Scientist: The target is a cupin domain-containing protein from Zhongshania: MMTKHQIATECLVLGPDQSATPVSVSPSLYQDLDLRFNDFKQHNLVALHHFDSDWQRWEIHPHGEEMVMLLEGEITVVLETPFGEQCQKLSSAGDYVVIPRNTWHTARTNTLAKVLFITPGEGTQHRAGE

The starting minibinder is: MREALREAIEALREEGGKEPSIDIRVLRIYGDSRDGFIEALSKAVERYPGSERLRRLLAAARRQ

Predicted starting complex, target first:
Amino acid sequence: MMTKHQIATECLVLGPDQSATPVSVSPSLYQDLDLRFNDFKQHNLVALHHFDSDWQRWEIHPHGEEMVMLLEGEITVVLETPFGEQCQKLSSAGDYVVIPRNTWHTARTNTLAKVLFITPGEGTQHRAGE
Amino acid sequence: MREALREAIEALREEGGKEPSIDIRVLRIYGDSRDGFIEALSKAVERYPGSERLRRLLAAARRQ
């Protein structure tokens, strides 16, 4: 039984058993994700995000690699590395990067960007940025 | 109520990042009703306890 879903209103959870489970965006989304999916161990979240300003925080995913794909607009993905910041501007629909595990990252834009993420959510941490 | 929704979305845009992006989406989907707006805004206030704007908007919404 196949039904149509819309990424703007439903995220998709990819599980360690290769399952794919749609989950409605709701006020309790993050709580539901933690409760239903074993604290997100070995799970990935496919979610659409819109941004029109720089992130105020840095983010890190200790246990997996993250895909960041531009669908509309432009956005610069920034990694903190031992050699300084590494930046990659995404500017054409379909441009994407893979962020290595356990790597602090943020994003910067001054225009509307629609961005699809596949995020290995277990153990995600945030840090104030500049 | 429409102005409160717009103000909440603006406050969340200033936070930036993936979590506020989802909170904005939730407000756009559920924020047309008072109960939906209050529920969504309550979760956002928990997530961004430093945002006085969000706290004031929540308090005002609960009084209506």

Colleague: All structures and outcomes here are computed, and no affinity is measured.

Scientist: The first variant combines R13H, E19D and Y30R. The binder's R13 forms a salt bridge with target D52, its E19 rests against target Y30 and H126, and its Y30 lies on target S26 and P27. Is binding lost?

Colleague: Yes, predicted binding declines sharply. The variant has no reliable placement on the target, so I can't describe new contacts or blame any one edit.

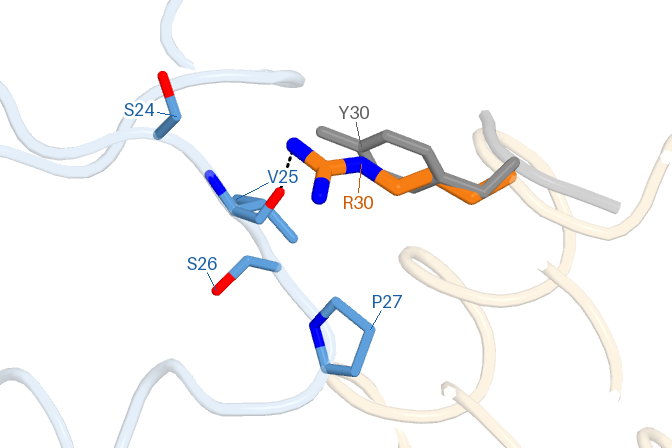
Binder edit Y30R near target S24 to P27, with the old side chain gray, the new one orange and target residues blue. Here and below, any dashes link polar atoms that lie close in one sampled model; only those that persist from model to model count as bonds in the text.

Scientist: Take E15R, E19Q and V26Q. Binder E15 makes a backbone hydrogen bond with target Q56, and binder V26 sits against target S26 and P27. What's the effect?

Colleague: Negative, by prediction. The new Q26 hydrogen-bonds to the backbone of target S26, but R15 and Q19 only graze the target. Losing their anchoring may outweigh that bond.

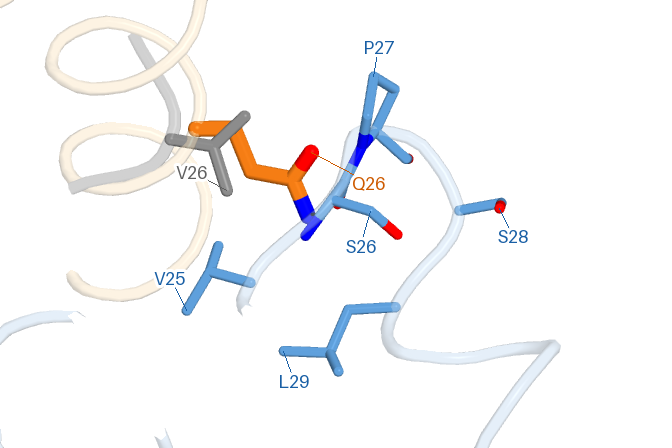
V26Q beside target residues V25 to L29.

Scientist: Binder I22 lies against target Y30 and H49. Would swapping the starting design for an E15Y, I22K, Y30F variant improve our hit?

Colleague: No, it's a predicted setback, with no dependable binding mode. Burying lysine's charge among nonpolar side chains could be costly, but the other edits may contribute.

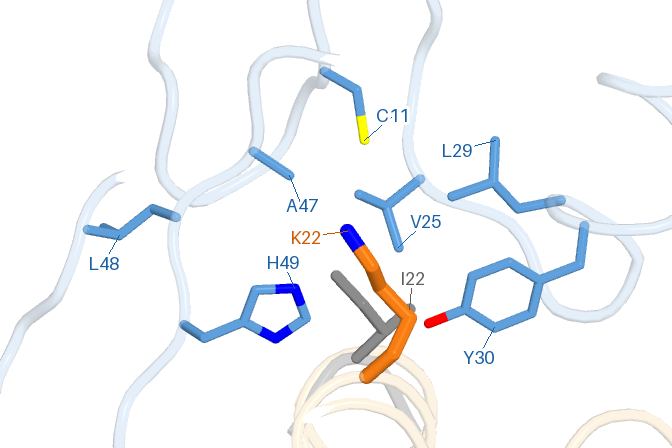
I22K among target V25, L29, Y30 and H49.

Scientist: G17, in a binder loop, just brushes target F51 and W55. How would you describe the impact of G17Y?

Colleague: Negative, most likely, and the modelled position becomes uncertain. Tyrosine may not fit there, or the loop may need backbone angles that glycine adopts more easily.

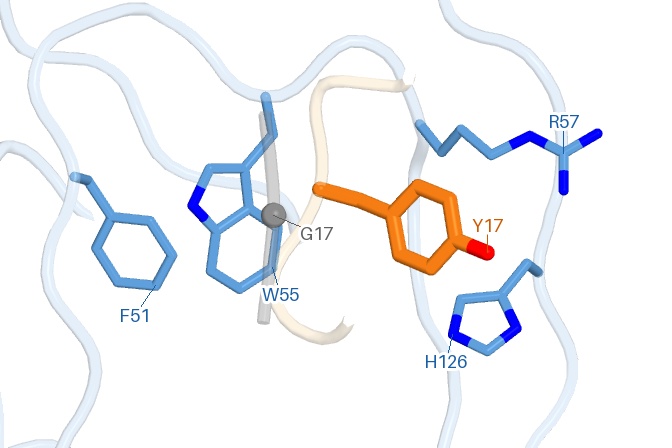
G17Y near target F51, W55, R57 and H126.

Scientist: Binder I29 makes only slight contact with target T9 and V25. If we make I29F together with E19Y and Y30F, do we lose affinity?

Colleague: Yes, predicted affinity falls steeply, and no convincing complex emerges. The new rings might crowd the interface, but the edits can't be separated.

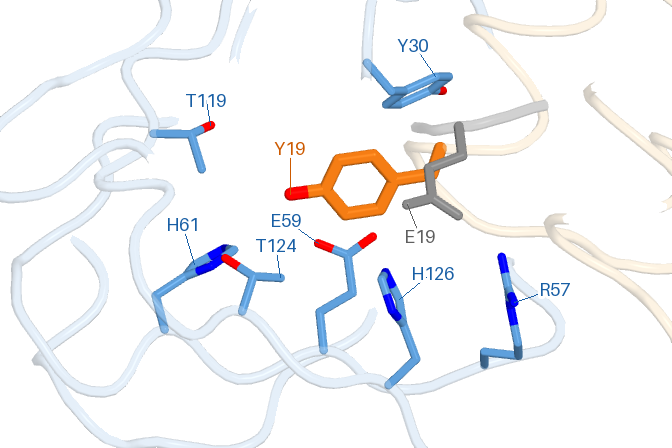
E19Y near target Y30, R57, E59 and H126.

Scientist: On the binder's third helix, E39 and K43 both touch target P27. Is binding lost with E39D and K43L, plus E19D?

Colleague: Yes, modelled binding declines. L43 still meets P27 and D19 hydrogen-bonds to target Y30, but D19 leaves target H126 and D39 has no lasting contact. The shorter acids may lack reach.

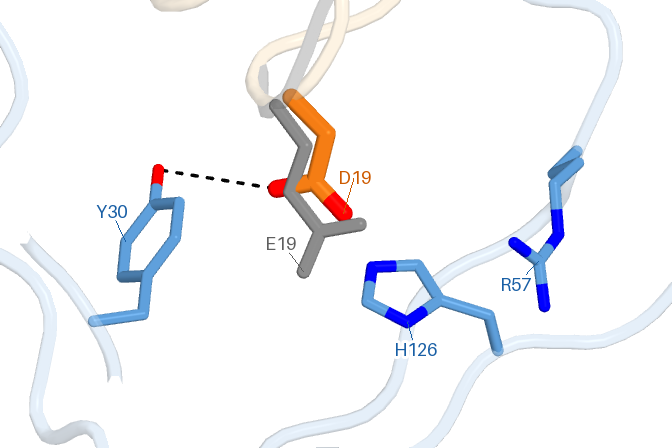
E19D with target Y30, R57 and H126.

Scientist: Binder R25 hydrogen-bonds to the backbone of target A8 and leans on target V25. What's the effect of R25E with K43Q?

Colleague: Neutral, in the prediction, so we keep the starting design. E25 loses the bond but still touches target V25, and Q43 stays on target P27. Neither positive charge seems essential.

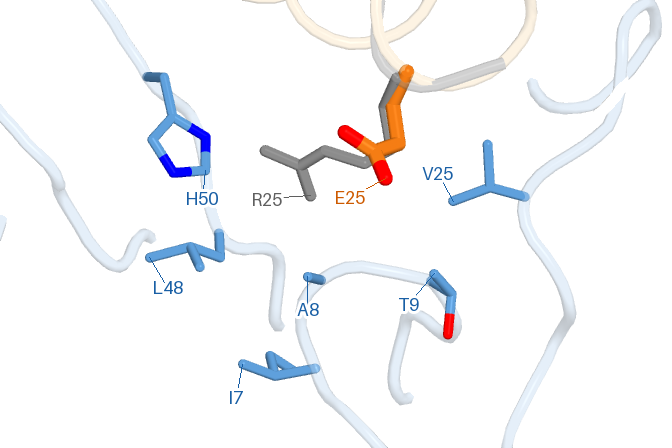
R25E near target A8, T9, V25 and L48.

Scientist: Would replacing binder I22, against target Y30 and H49, with methionine improve our hit?

Colleague: Yes, I22M is a predicted improvement and becomes the best design so far. M22 keeps both contacts and adds target V25 and L29. Its longer, flexible side chain probably fills this hydrophobic patch better. Binder E19 also gains a hydrogen bond to target H126, though it sits near the like-charged target E59.

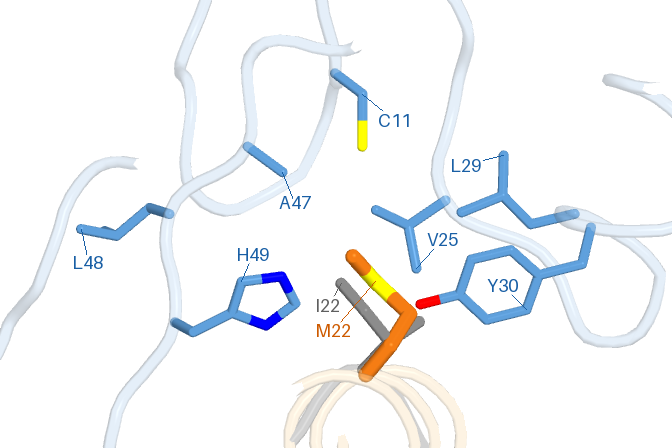
I22M among target V25, L29, Y30 and H49.

Scientist: Binder E39 rests on target P27, K43 now skims target P27 and Q31, and R47 skims target P27, Y30 and R57. How would you describe the impact of E39I, K43L and R47K?

Colleague: Strongly negative, the prediction says. I39 and L43 both contact P27, K47 hardly reaches the target, and binder E19 loses its bond to H126. Extra hydrophobic surface around the proline apparently doesn't compensate, though the responsible edit is unclear.

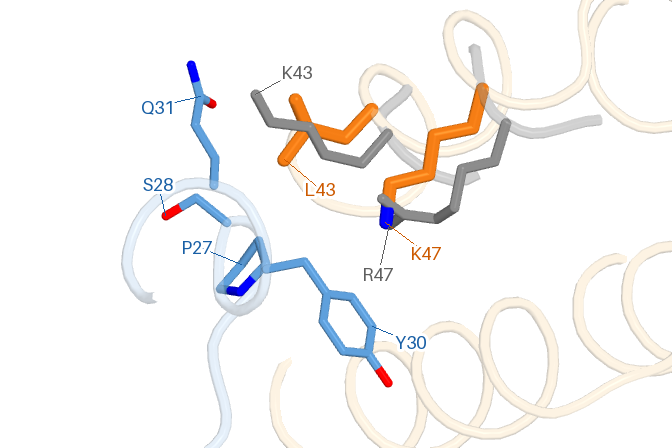
K43L and R47K near target P27, S28, Y30 and Q31.

Scientist: Binder R25 now bonds to the backbones of target A8 and L48. If we make R25F, do we lose affinity?

Colleague: Yes, computed affinity falls. F25 loses both bonds and its contact with target V25, and only grazes A8. Since glutamate was tolerated here, poor fit of the rigid ring seems likelier than a need for arginine.

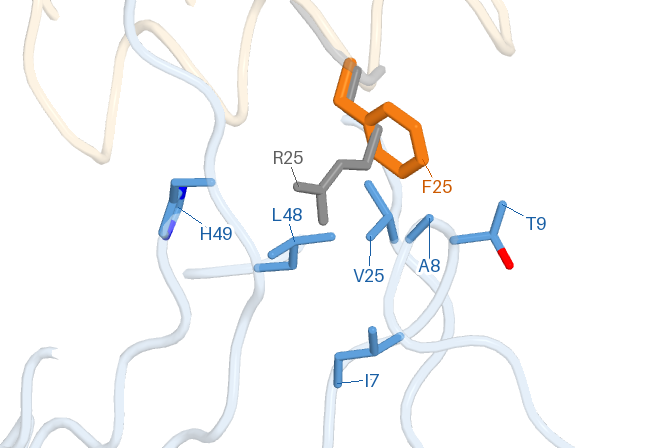
R25F near target A8, V25 and L48.

Scientist: Binder E15 pairs with target Q56, backbone to backbone. Is binding lost with E15I?

Colleague: No, it's predicted to strengthen, and we carry E15I forward with I22M. I15 makes the same backbone bond, so the contacts don't explain the gain.

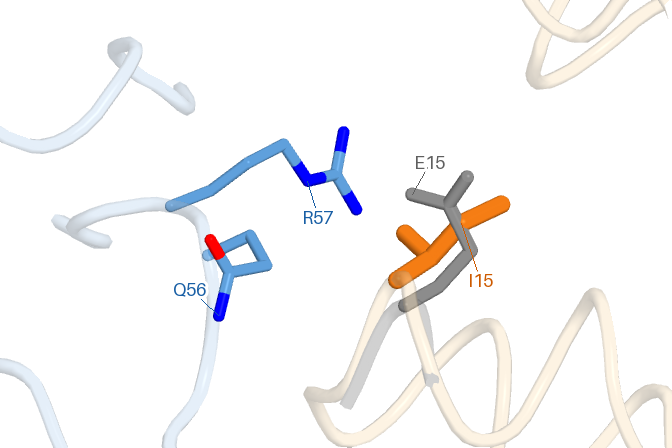
E15I beside target Q56 and R57.

Scientist: Binder V26 touches target S26 and P27, I29 now presses on target T9 and V25, and F37 has no regular target contact. What's the effect of V26S, I29R and F37L?

Colleague: Negative, as modelled. The new S26 bonds to the backbone of target S26, and R29 to those of target T9 and V25. However, binder R13 and Y30 lose their bonds to target S53 and V25. L37 stays off the interface, so it might disturb the binder's own packing, but that's a guess.

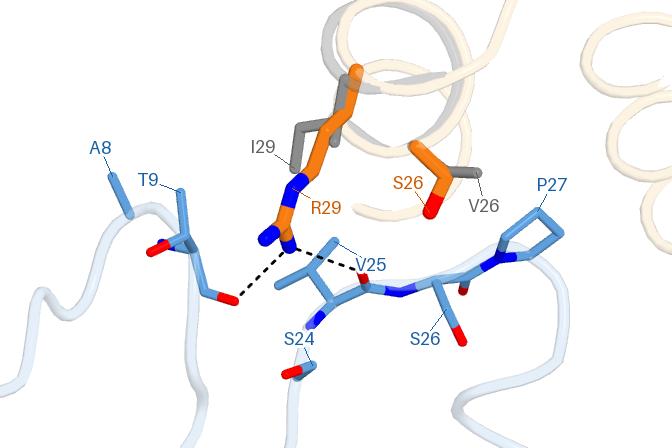
V26S and I29R near target T9 and S24 to P27.

Scientist: Binder E14 lightly touches target Q56, while R25 and V26 keep their contacts around target A8 and P27. Would swapping the best design so far for an E14R, R25V, V26S variant improve our hit?

Colleague: Yes, a predicted improvement, and all three edits stay. R14 gains a backbone hydrogen bond with Q56, binder V25 nestles against target V25, and binder S26 bonds to the backbone of target S26. Binder A40 also reaches P27, though binder Y30 loses its hydrogen bond. Smaller side chains may let the helices settle closer, but no edit earns the credit alone.

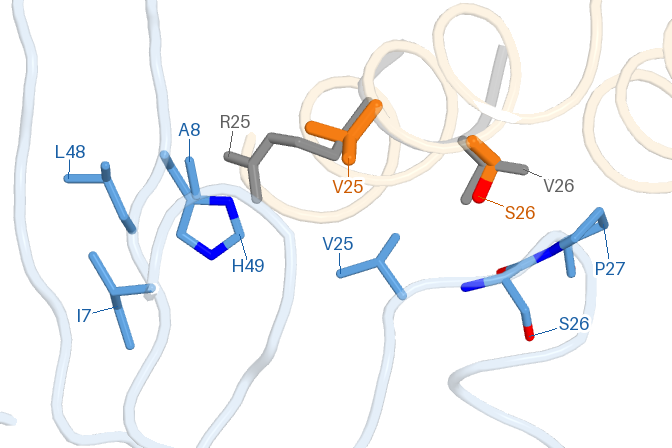
R25V and V26S near target A8, V25, S26 and P27.

Scientist: Binder Y48, in a loop, lies against target R57. How would you describe the impact of Y48F?

Colleague: Negligible, most likely, so it isn't adopted here. F48 keeps the modelled contact, suggesting that the hydroxyl adds little.

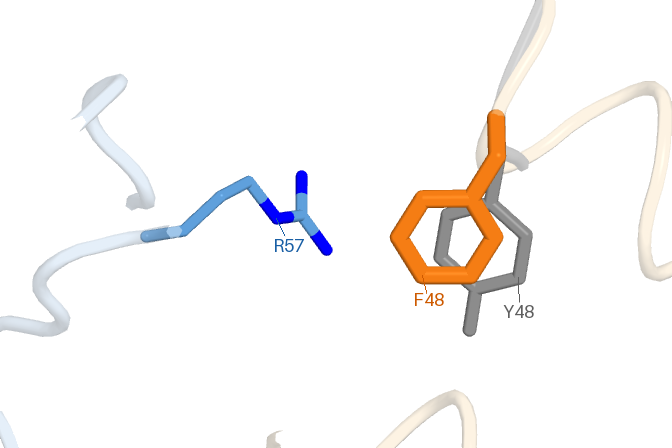
Y48F beside target R57.

Scientist: Binder E39 still touches target P27. If we make E39D alone, do we lose affinity?

Colleague: No, predicted affinity is kept, and we stay with glutamate. D39 scarcely reaches P27, while binder K43 picks up target S28. The contact from position 39 looks dispensable.

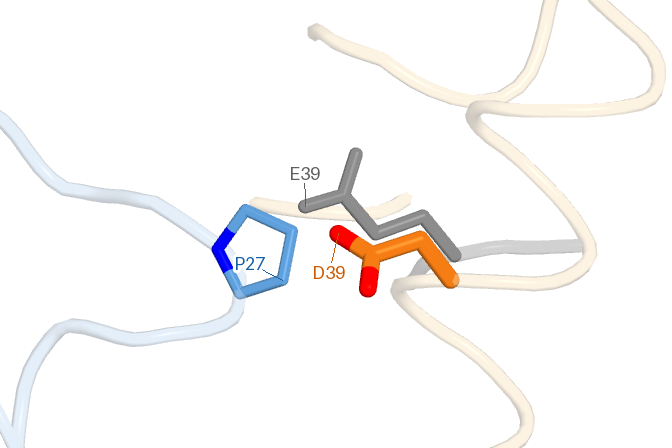
E39D beside target P27.

Scientist: Binder I15 holds the backbone bond to target Q56, and K43 rests on target P27. Is binding lost with I15V and K43R?

Colleague: Yes, computed binding declines. Yet V15 keeps its bond, and R43 adds contact with target S28 and a hydrogen bond to target Q31. The contacts don't account for this loss.

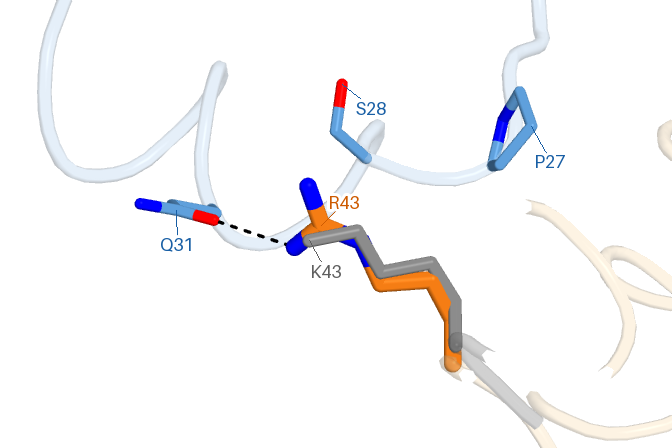
K43R near target P27, S28 and Q31.

Scientist: Binder I29 now touches only target T9, and Y48 lies on target R57. What's the effect of I29R with Y48F?

Colleague: Positive, by prediction, and both are kept. R29 hydrogen-bonds to target S24 and the backbones of target T9 and V25, where isoleucine's side chain could offer no bonds. Y48F alone was neutral, so I29R probably drives the gain. Its earlier setback came with F37L and with R25 still present, so context seems to matter.

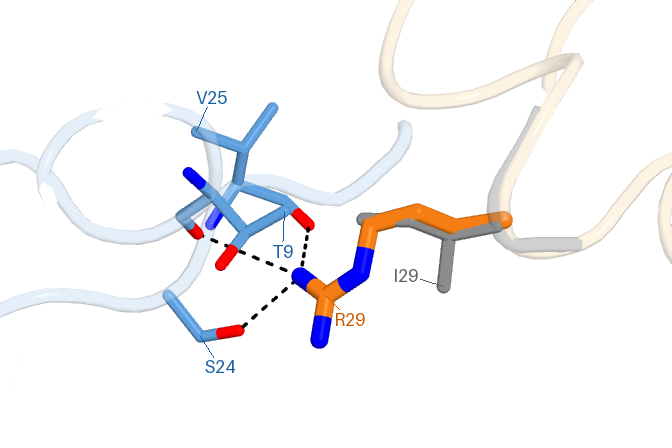
I29R with target T9, S24 and V25.

Scientist: Binder R47 only brushes target Y30 and R57. Would the R47T variant improve our hit?

Colleague: No, it's a large predicted setback, with no trustworthy placement. Such faint contacts don't explain that. Arginine may support the binder's own structure, and threonine is less suited to a helix.

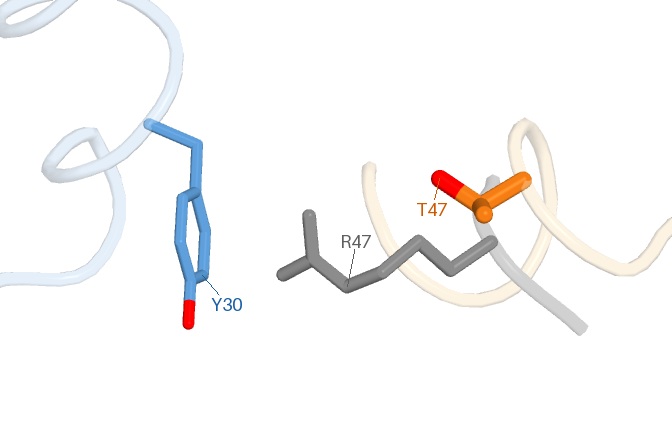
R47T, overlaid on the earlier design's pose, near target Y30.

Scientist: Which design is best overall?

Colleague: The one carrying E14R, E15I, I22M, R25V, V26S, I29R and Y48F. It is predicted to bind far better than the start, with a confidently modelled interface: MREALREAIEALRRIGGKEPSMDIVSLRRYGDSRDGFIEALSKAVERFPGSERLRRLLAAARRQ

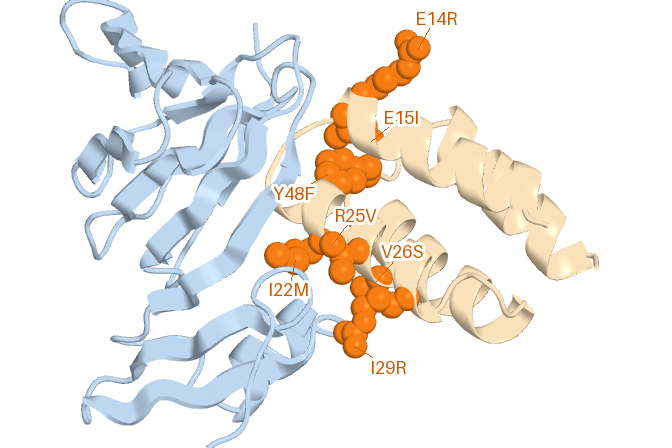
The final complex, with the target pale blue, the binder pale orange and side chains that differ from the start as orange spheres.

Scientist: What does this target want from a binder?

Colleague: The predictions favor an interface built on the binder's second helix. K18, never edited, forms salt bridges with target E59 and E66 and lies against target H49, W55 and F117. S21 bonds to target H49, and E19 pairs with target R57 and H126. Position 22 suits a flexible hydrophobic side chain, methionine, against target C11, V25, L29, Y30 and H49. Small residues at 25 and 26, with arginine at 29, suit target T9 and the stretch from S24 to P27.

On the first helix, they favor R13 against target D52, with R14 and I15 making backbone bonds to target Q56. Binder positions 39 and 48 tolerate conservative swaps.

They argue against tyrosine at binder position 17, phenylalanine at 25 and threonine at 47. Replacing binder E19 or Y30, or putting lysine at 22, also looks risky, though those edits only appear in combinations.